Side-chain changes in a minibinder against a hotdog fold thioesterase

The binder covers a surface of helix, strand and loop on a hotdog fold thioesterase from an Actinomycetes bacterium. This surface mixes nonpolar side chains with charged ones, and the 66-residue minibinder meets it with its second and third helices.

Target sequence: MSDEIKKTPRQEDGSFQLDPGHALAAFEWDVIDVEGADWAMEMEVTPKVINSSGALQGGLLATLIDMVAGTALLRGENAYKQTATSEMHVSYLEGARVGPVRALATIVRRGGRSAVVRVDVYDHGADDLHVATSMLTFAARR

Starting binder: GPEEEIEELYREVEADPEVRERLRPIGQYLKQRYGLDPADPAGREFFVAVMRAFLARVRARQAARQ

In silico complex, binder last:
Amino acid sequence: MSDEIKKTPRQEDGSFQLDPGHALAAFEWDVIDVEGADWAMEMEVTPKVINSSGALQGGLLATLIDMVAGTALLRGENAYKQTATSEMHVSYLEGARVGPVRALATIVRRGGRSAVVRVDVYDHGADDLHVATSMLTFAARR
Amino acid sequence: GPEEEIEELYREVEADPEVRERLRPIGQYLKQRYGLDPADPAGREFFVAVMRAFLARVRARQAARQ
Repeated sequence: MSDEIKKTPRQEDGSFQLDPGHALAAFEWDVIDVEGADWAMEMEVTPKVINSSGALQGGLLATLIDMVAGTALLRGENAYKQTATSEMHVSYLEGARVGPVRALATIVRRGGRSAVVRVDVYDHGADDLHVATSMLTFAARR
Repeated sequence: GPEEEIEELYREVEADPEVRERLRPIGQYLKQRYGLDPADPAGREFFVAVMRAFLARVRARQAARQ
């Protein structure tokens, strides 16, 4: 009868709740054009998204990586109909402290039932400091 | 109402080719990865909220170029 999901109140310190729709809407991110990238997105570094050391939280960085890679595969004439991330490997190289943080996707392979995407992430506000490199595999269907 | 809000969002997204090209993949990704499907009342509010945030960013960037 009642399957209502209770919303957890936002804490006064600005921490995110277990309401992913509102959490995603609170991110200041955008699609951007970057030469040499198949697809790119950027995200502002704000007090809402940093860890205790002042750097963009690693889990949120992985969220940006997954989105730019996944959306890269869903756009254009060769878009897949469906994709699902099967593996993600992220190497965190430096803390992203200034922003905007730019995630650049390169589609490494568009297979019949799988795809491989590389994402490199830079802190544009810190002279394009290379803050992460990653490789993702997707299960995919045309 | 909620249905009118979704219709207005889609109308705005579809009317501008730059917005459409950028936001359609995001909408599809939100449905597939997070289950935020606007046809589902439970996910509609969140889908609209995220898409509106992206739309606002695209509009702000367009305005800055003019």

All structures and shifts in binding are computed, not measured. Each round alters the reference, the best design so far, and is compared with it.

Round 1 tries R22K, and predicted binding drops. The binder's Arg22 forms a salt bridge with target Asp33 and a hydrogen bond to the backbone of target Val31. Lysine keeps only the packing against Val31, and the lost polar contacts probably explain the drop in this setting.

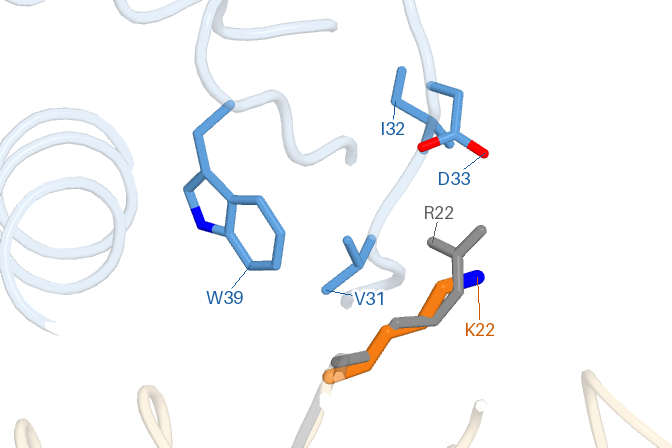
R22K near target Val31, Asp33 and Trp39, with the old side chain gray, the new one orange and target residues blue. In every panel, a dashed line is a polar contact in that particular model; the discussion ignores those that don't recur across predictions.

In round 2, the predicted consequence of Q28Y, F54V and R57F is greatly weakened binding. No reliable pose emerges. In the reference, the binder's Gln28 bonds to the backbone of target Lys81, Phe54 lies against target Trp29, Asp30 and Met41, and Arg57 touches Asp30. Valine could leave much of the ring's space empty, but the changes cannot be separated.

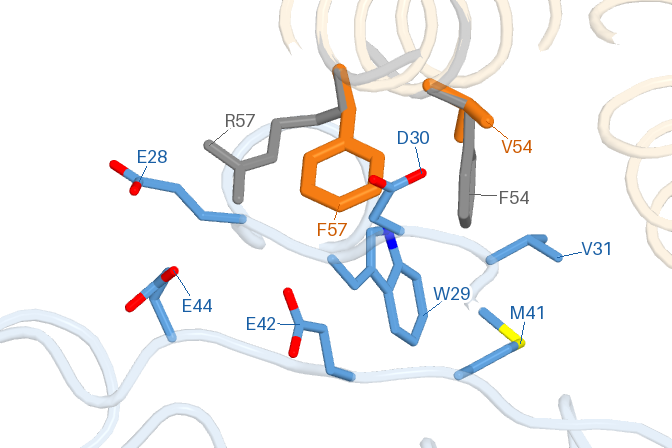
R57F and F54V, overlaid on the reference pose, near target Trp29, Asp30 and Met41.

What E21R, Q28H and Y34K produce in round 3 is weaker modelled binding. The variant's placement is uncertain. E21R puts a positive charge where the binder paired with target Arg75, Y34K puts another beside nonpolar target Leu24, and Q28H may disturb the backbone bond. Any could contribute.

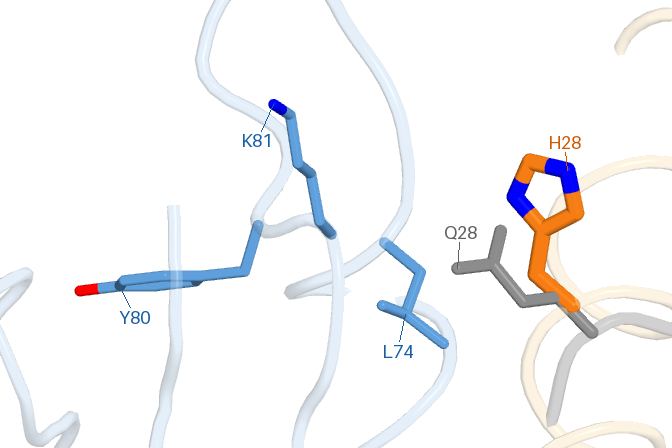
Q28H near target Leu74, Tyr80 and Lys81.

In round 4, the predicted affinity of the I26E, Y29F and R33Y variant comes out far behind the reference. It finds no dependable pose. The binder gives up the hydrogen bonds of Tyr29 to target Asp66 and Met67, and the salt bridge of Arg33 to Asp66. It also places a charge near target Val31, which may be costly to bury.

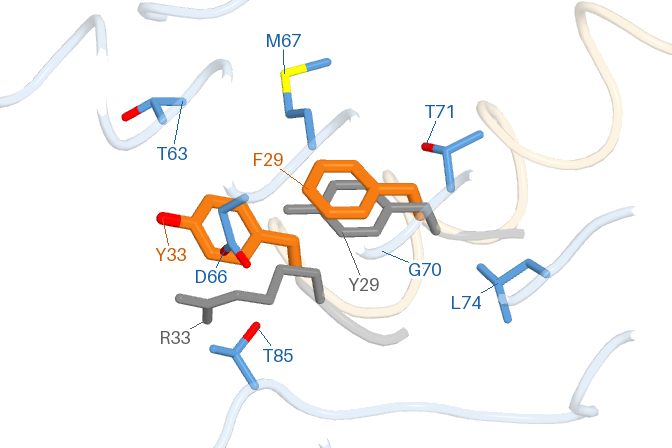
Y29F and R33Y near target Asp66, Met67 and Thr71.

The round 5 variant, F54V with R57Q, may well bind much less tightly than the reference, by prediction. Its pose is unresolved. As in round 2, the binder loses both the Phe54 ring and Arg57 beside the target's Trp29 and Asp30, suggesting that at least one matters.

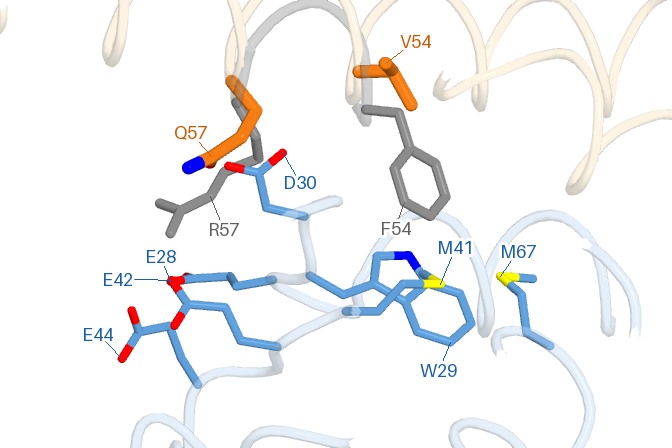
R57Q and F54V, overlaid on the reference pose, near target Trp29, Asp30 and Met41.

Round 6 tries L30M, and computed binding falls. The binder's Leu30 only grazes target Leu24 and Met67, and the variant cannot be placed reliably, so the contacts do not explain the loss.

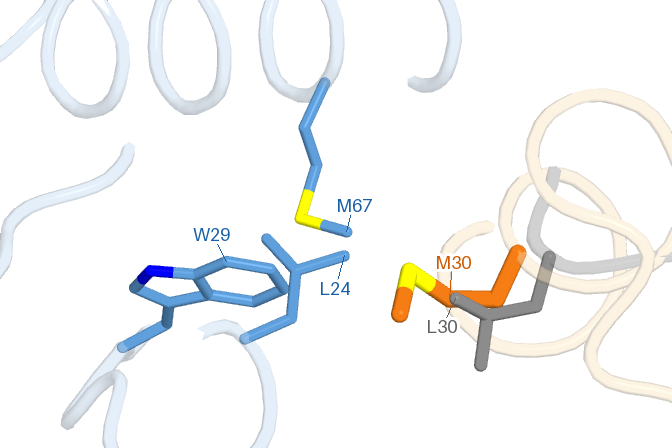
L30M near target Leu24, Trp29 and Met67.

In round 7, E21D, Y29M and F46A bring strengthened binding in the model. The binder's Asp21 keeps the salt bridge to target Arg75, and Ala46 still touches target His22, though not Gly21. Met29 gives up tyrosine's hydrogen bonds but packs along target Asp66, Met67, Gly70 and Thr71, and reaches Leu74. The binder's Ile26 also settles against target Met41, Met67 and Thr71. A flexible nonpolar chain may fit this helix face better, although no change is isolated. All three are carried forward.

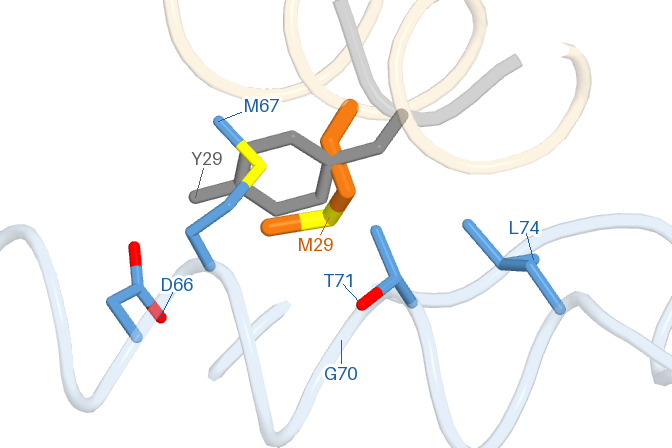
Y29M near target Asp66, Met67, Gly70, Thr71 and Leu74.

R33F, in round 8, produces weaker predicted binding. The ring touches target Asp66 but cannot form arginine's salt bridge. The binder's Ile26 also loses target Met41 and Met67, and its Met29 loses Thr71, suggesting that the rigid ring unsettles nearby packing.

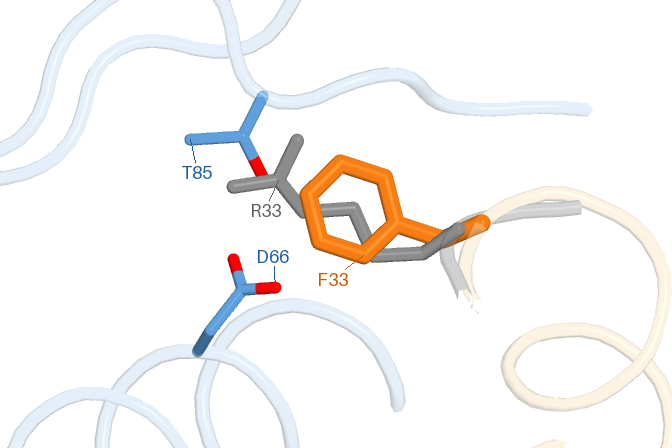
R33F near target Asp66 and Thr85.

Round 9 returns to R22K, and its computed affinity comes out ahead of the reference. Here the binder's Arg22 already lacks the backbone bond it had in round 1. Lysine keeps target Val31 and the Asp33 salt bridge and adds packing on Trp39, while the binder's Ile26 gains Val31. The value of lysine thus appears to depend on the surrounding sequence. R22K joins the reference.

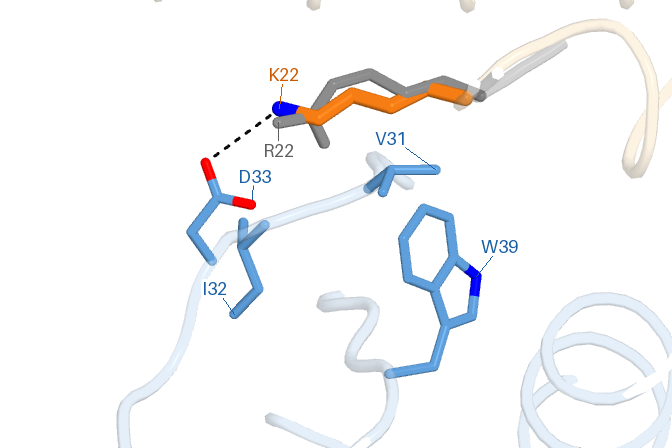
R22K near target Val31, Asp33 and Trp39.

Taken alone in round 10, V58I is expected to bind about as tightly as the reference. The binder's Val58 has no lasting target contact, and the larger isoleucine merely brushes target Asp30. The change is not kept.

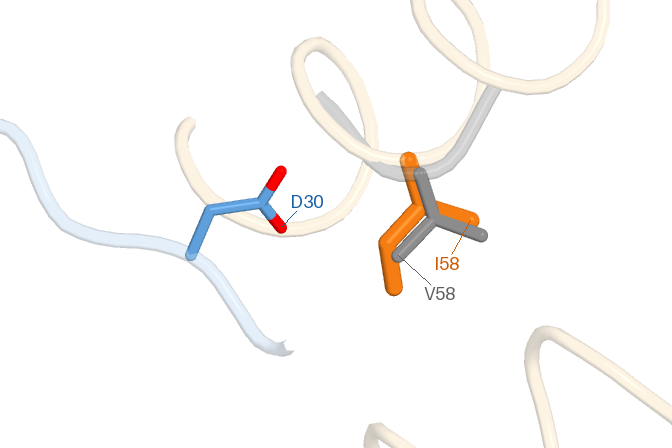
V58I near target Asp30.

Round 11 tries Y34F, and modelled binding holds steady. The binder's Tyr34 now packs on target Leu24, Thr63 and Met67 and hydrogen-bonds to Asp66. Phenylalanine keeps Leu24 and trades the rest for target Trp29. Gains and losses elsewhere seem to balance, and the reference stands.

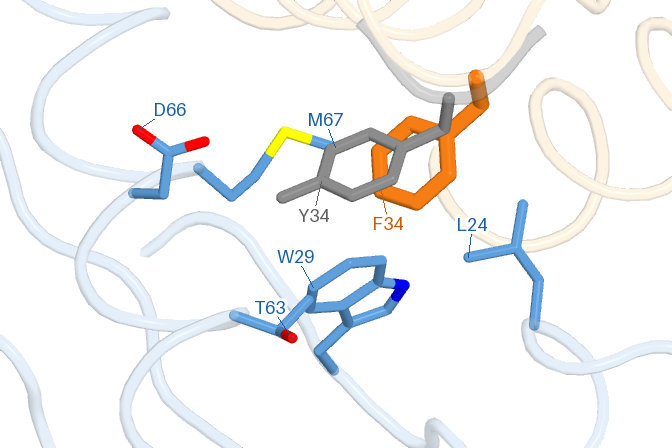
Y34F near target Leu24, Trp29, Thr63, Asp66 and Met67.

In round 12, the computed consequence of I26M and R57L is sharply weakened binding. No convincing pose remains. In the reference, the binder's Ile26 sits among target Val31, Met41, Met67 and Thr71, and Arg57 bonds to the backbone of target Trp29 between acidic Glu28 and Asp30. Leucine offers neither that bond nor a positive charge, and methionine may fit less snugly than isoleucine.

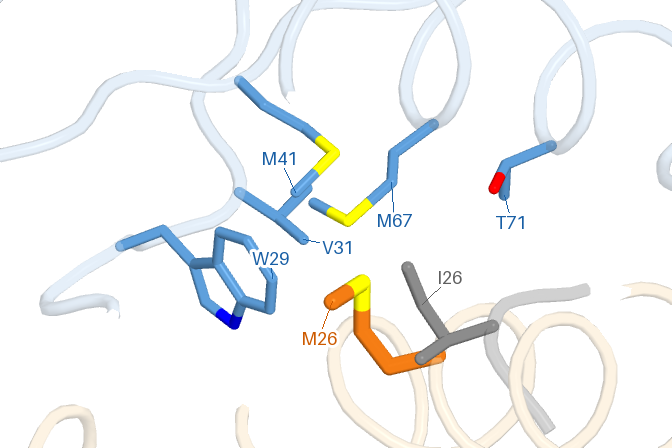
I26M near target Val31, Met41, Met67 and Thr71.

What R33S and Y34F produce in round 13 is tighter predicted binding. The binder's Ser33 makes no persistent target contact, while Phe34 retains tyrosine's packing on target Leu24, Thr63 and Met67. Since Y34F alone is neutral, the gain points to serine or to the pairing, though no new contact explains it. Both positions give up polar links to target Asp66, so the loss in round 8 more likely reflects the ring than the missing salt bridge. Both changes are carried forward.

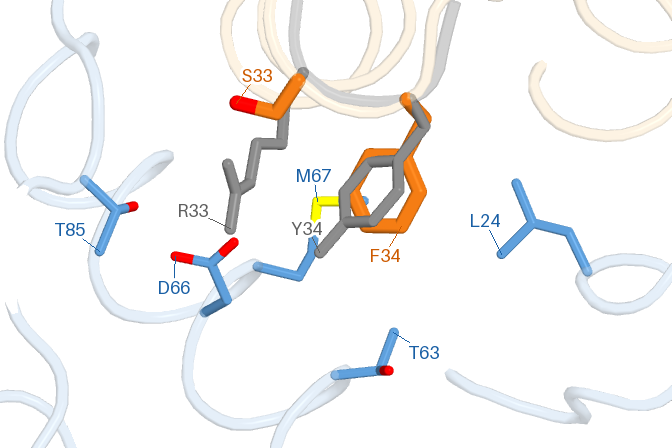
Y34F and R33S near target Leu24, Thr63, Asp66 and Met67.

In round 14, the predicted affinity of the P2Q and V58I variant comes out about even with the reference. Binder position 2 has no regular target contact as either residue, and Ile58 again only skims target Asp30. Neither change is kept.

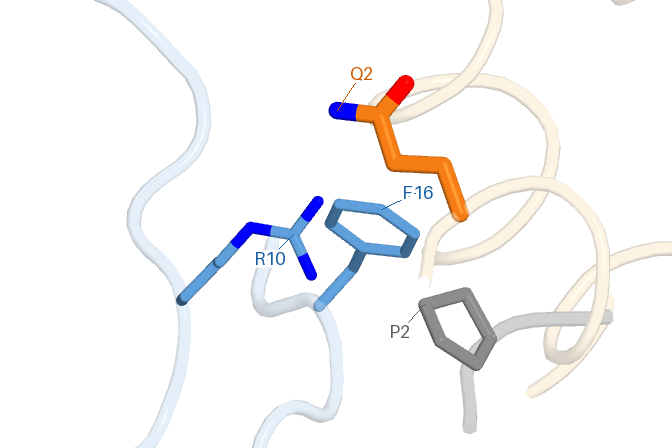
P2Q with target Arg10 and Phe16.

The round 15 variant, L30W with V50Y, is predicted to bind far less tightly than the reference. Its position on the target is uncertain. The binder's Val50 packs on target Leu24, and Leu30 lies at the edge of Leu24 and Met67. Large aromatic rings may overcrowd this space.

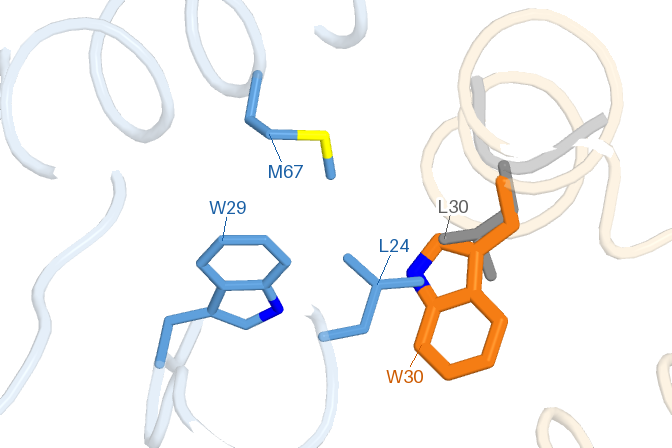
L30W near target Leu24, Trp29 and Met67.

Round 16 tries E45K, and computed binding is essentially level. The binder's Glu45 scarcely reaches target Phe16, and lysine makes no stable contact, so charge here seems to matter little. The reference stays.

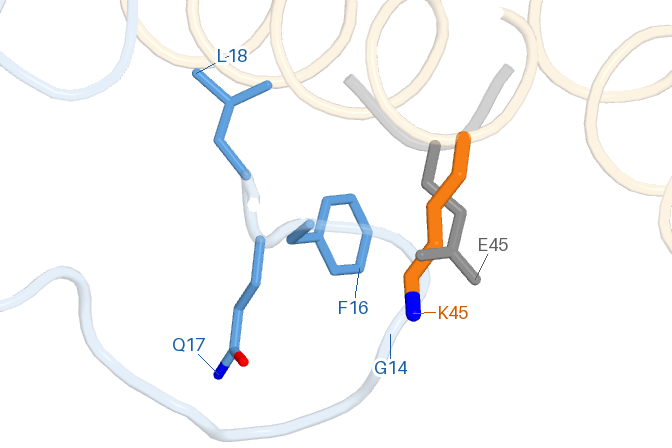
E45K near target Phe16, Gln17 and Leu18.

In round 17, E45K, V50I and F54Y bring greatly weakened binding in the model. No trustworthy pose is found. With E45K neutral alone, suspicion falls on the other changes. Isoleucine adds bulk against target Leu24, and tyrosine adds a hydroxyl where the binder's Phe54 packs on target Trp29, Asp30, Val31 and Met41.

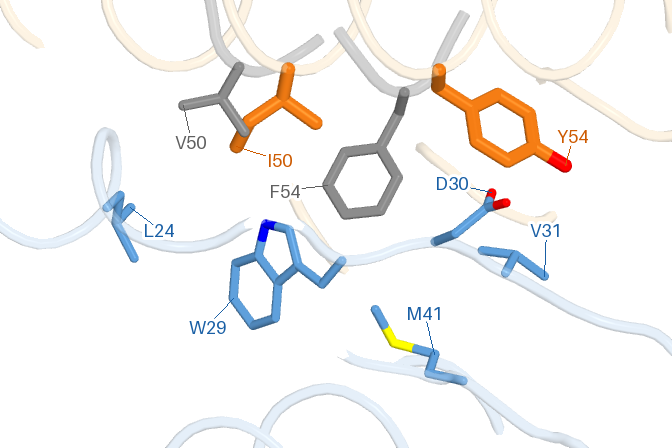
F54Y and V50I, overlaid on the reference pose, near target Leu24, Trp29, Val31 and Met41.

The best design overall is that of round 13, carrying E21D, R22K, Y29M, R33S, Y34F and F46A. It is predicted to bind far better than the start, with a confidently modelled interface.

Final binder: GPEEEIEELYREVEADPEVRDKLRPIGQMLKQSFGLDPADPAGREAFVAVMRAFLARVRARQAARQ

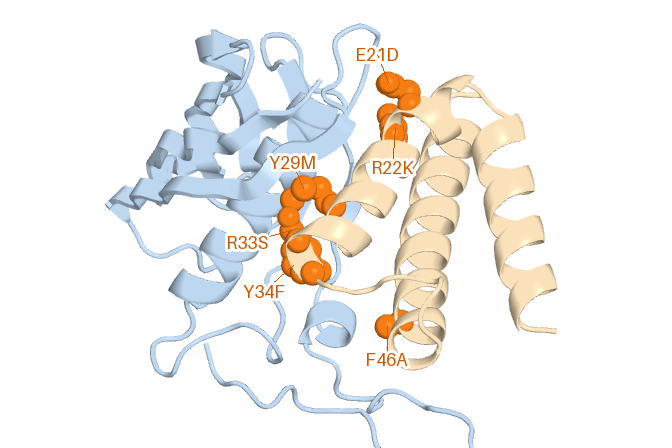
The whole final complex, with the target pale blue, the binder pale orange and side chains that differ from the start as orange spheres.

The predictions favor a closely fitted nonpolar center. The binder's Pro25, Ile26 and Met29 cover the target helix around Met67, Thr71 and Leu74, its Phe34 and Val50 meet target Leu24, and its Phe54 lies on the strands at target Trp29, Val31 and Met41. Around this center they favor complementary charges: binder Asp21 for target Arg75, Lys22 for Asp33, Arg57 beside Glu28 and Asp30, and Arg61 for Asp30 and Glu42. The binder's Gln28 and Gln32 supply hydrogen bonds to the backbone of target Lys81 and Thr83. Target Asp66 appears to need no charged partner, and a small serine at binder position 33 suits the design when paired with Phe34.

The predictions disfavor an aromatic ring at binder position 33, replacement of Leu30, extra bulk at 50, and loss of Ile26, Phe54 or Arg57, although the evidence at 26, 50, 54 and 57 comes only from combined changes. Binder positions 2, 45 and 58 tolerate the changes tried but offer no predicted gain.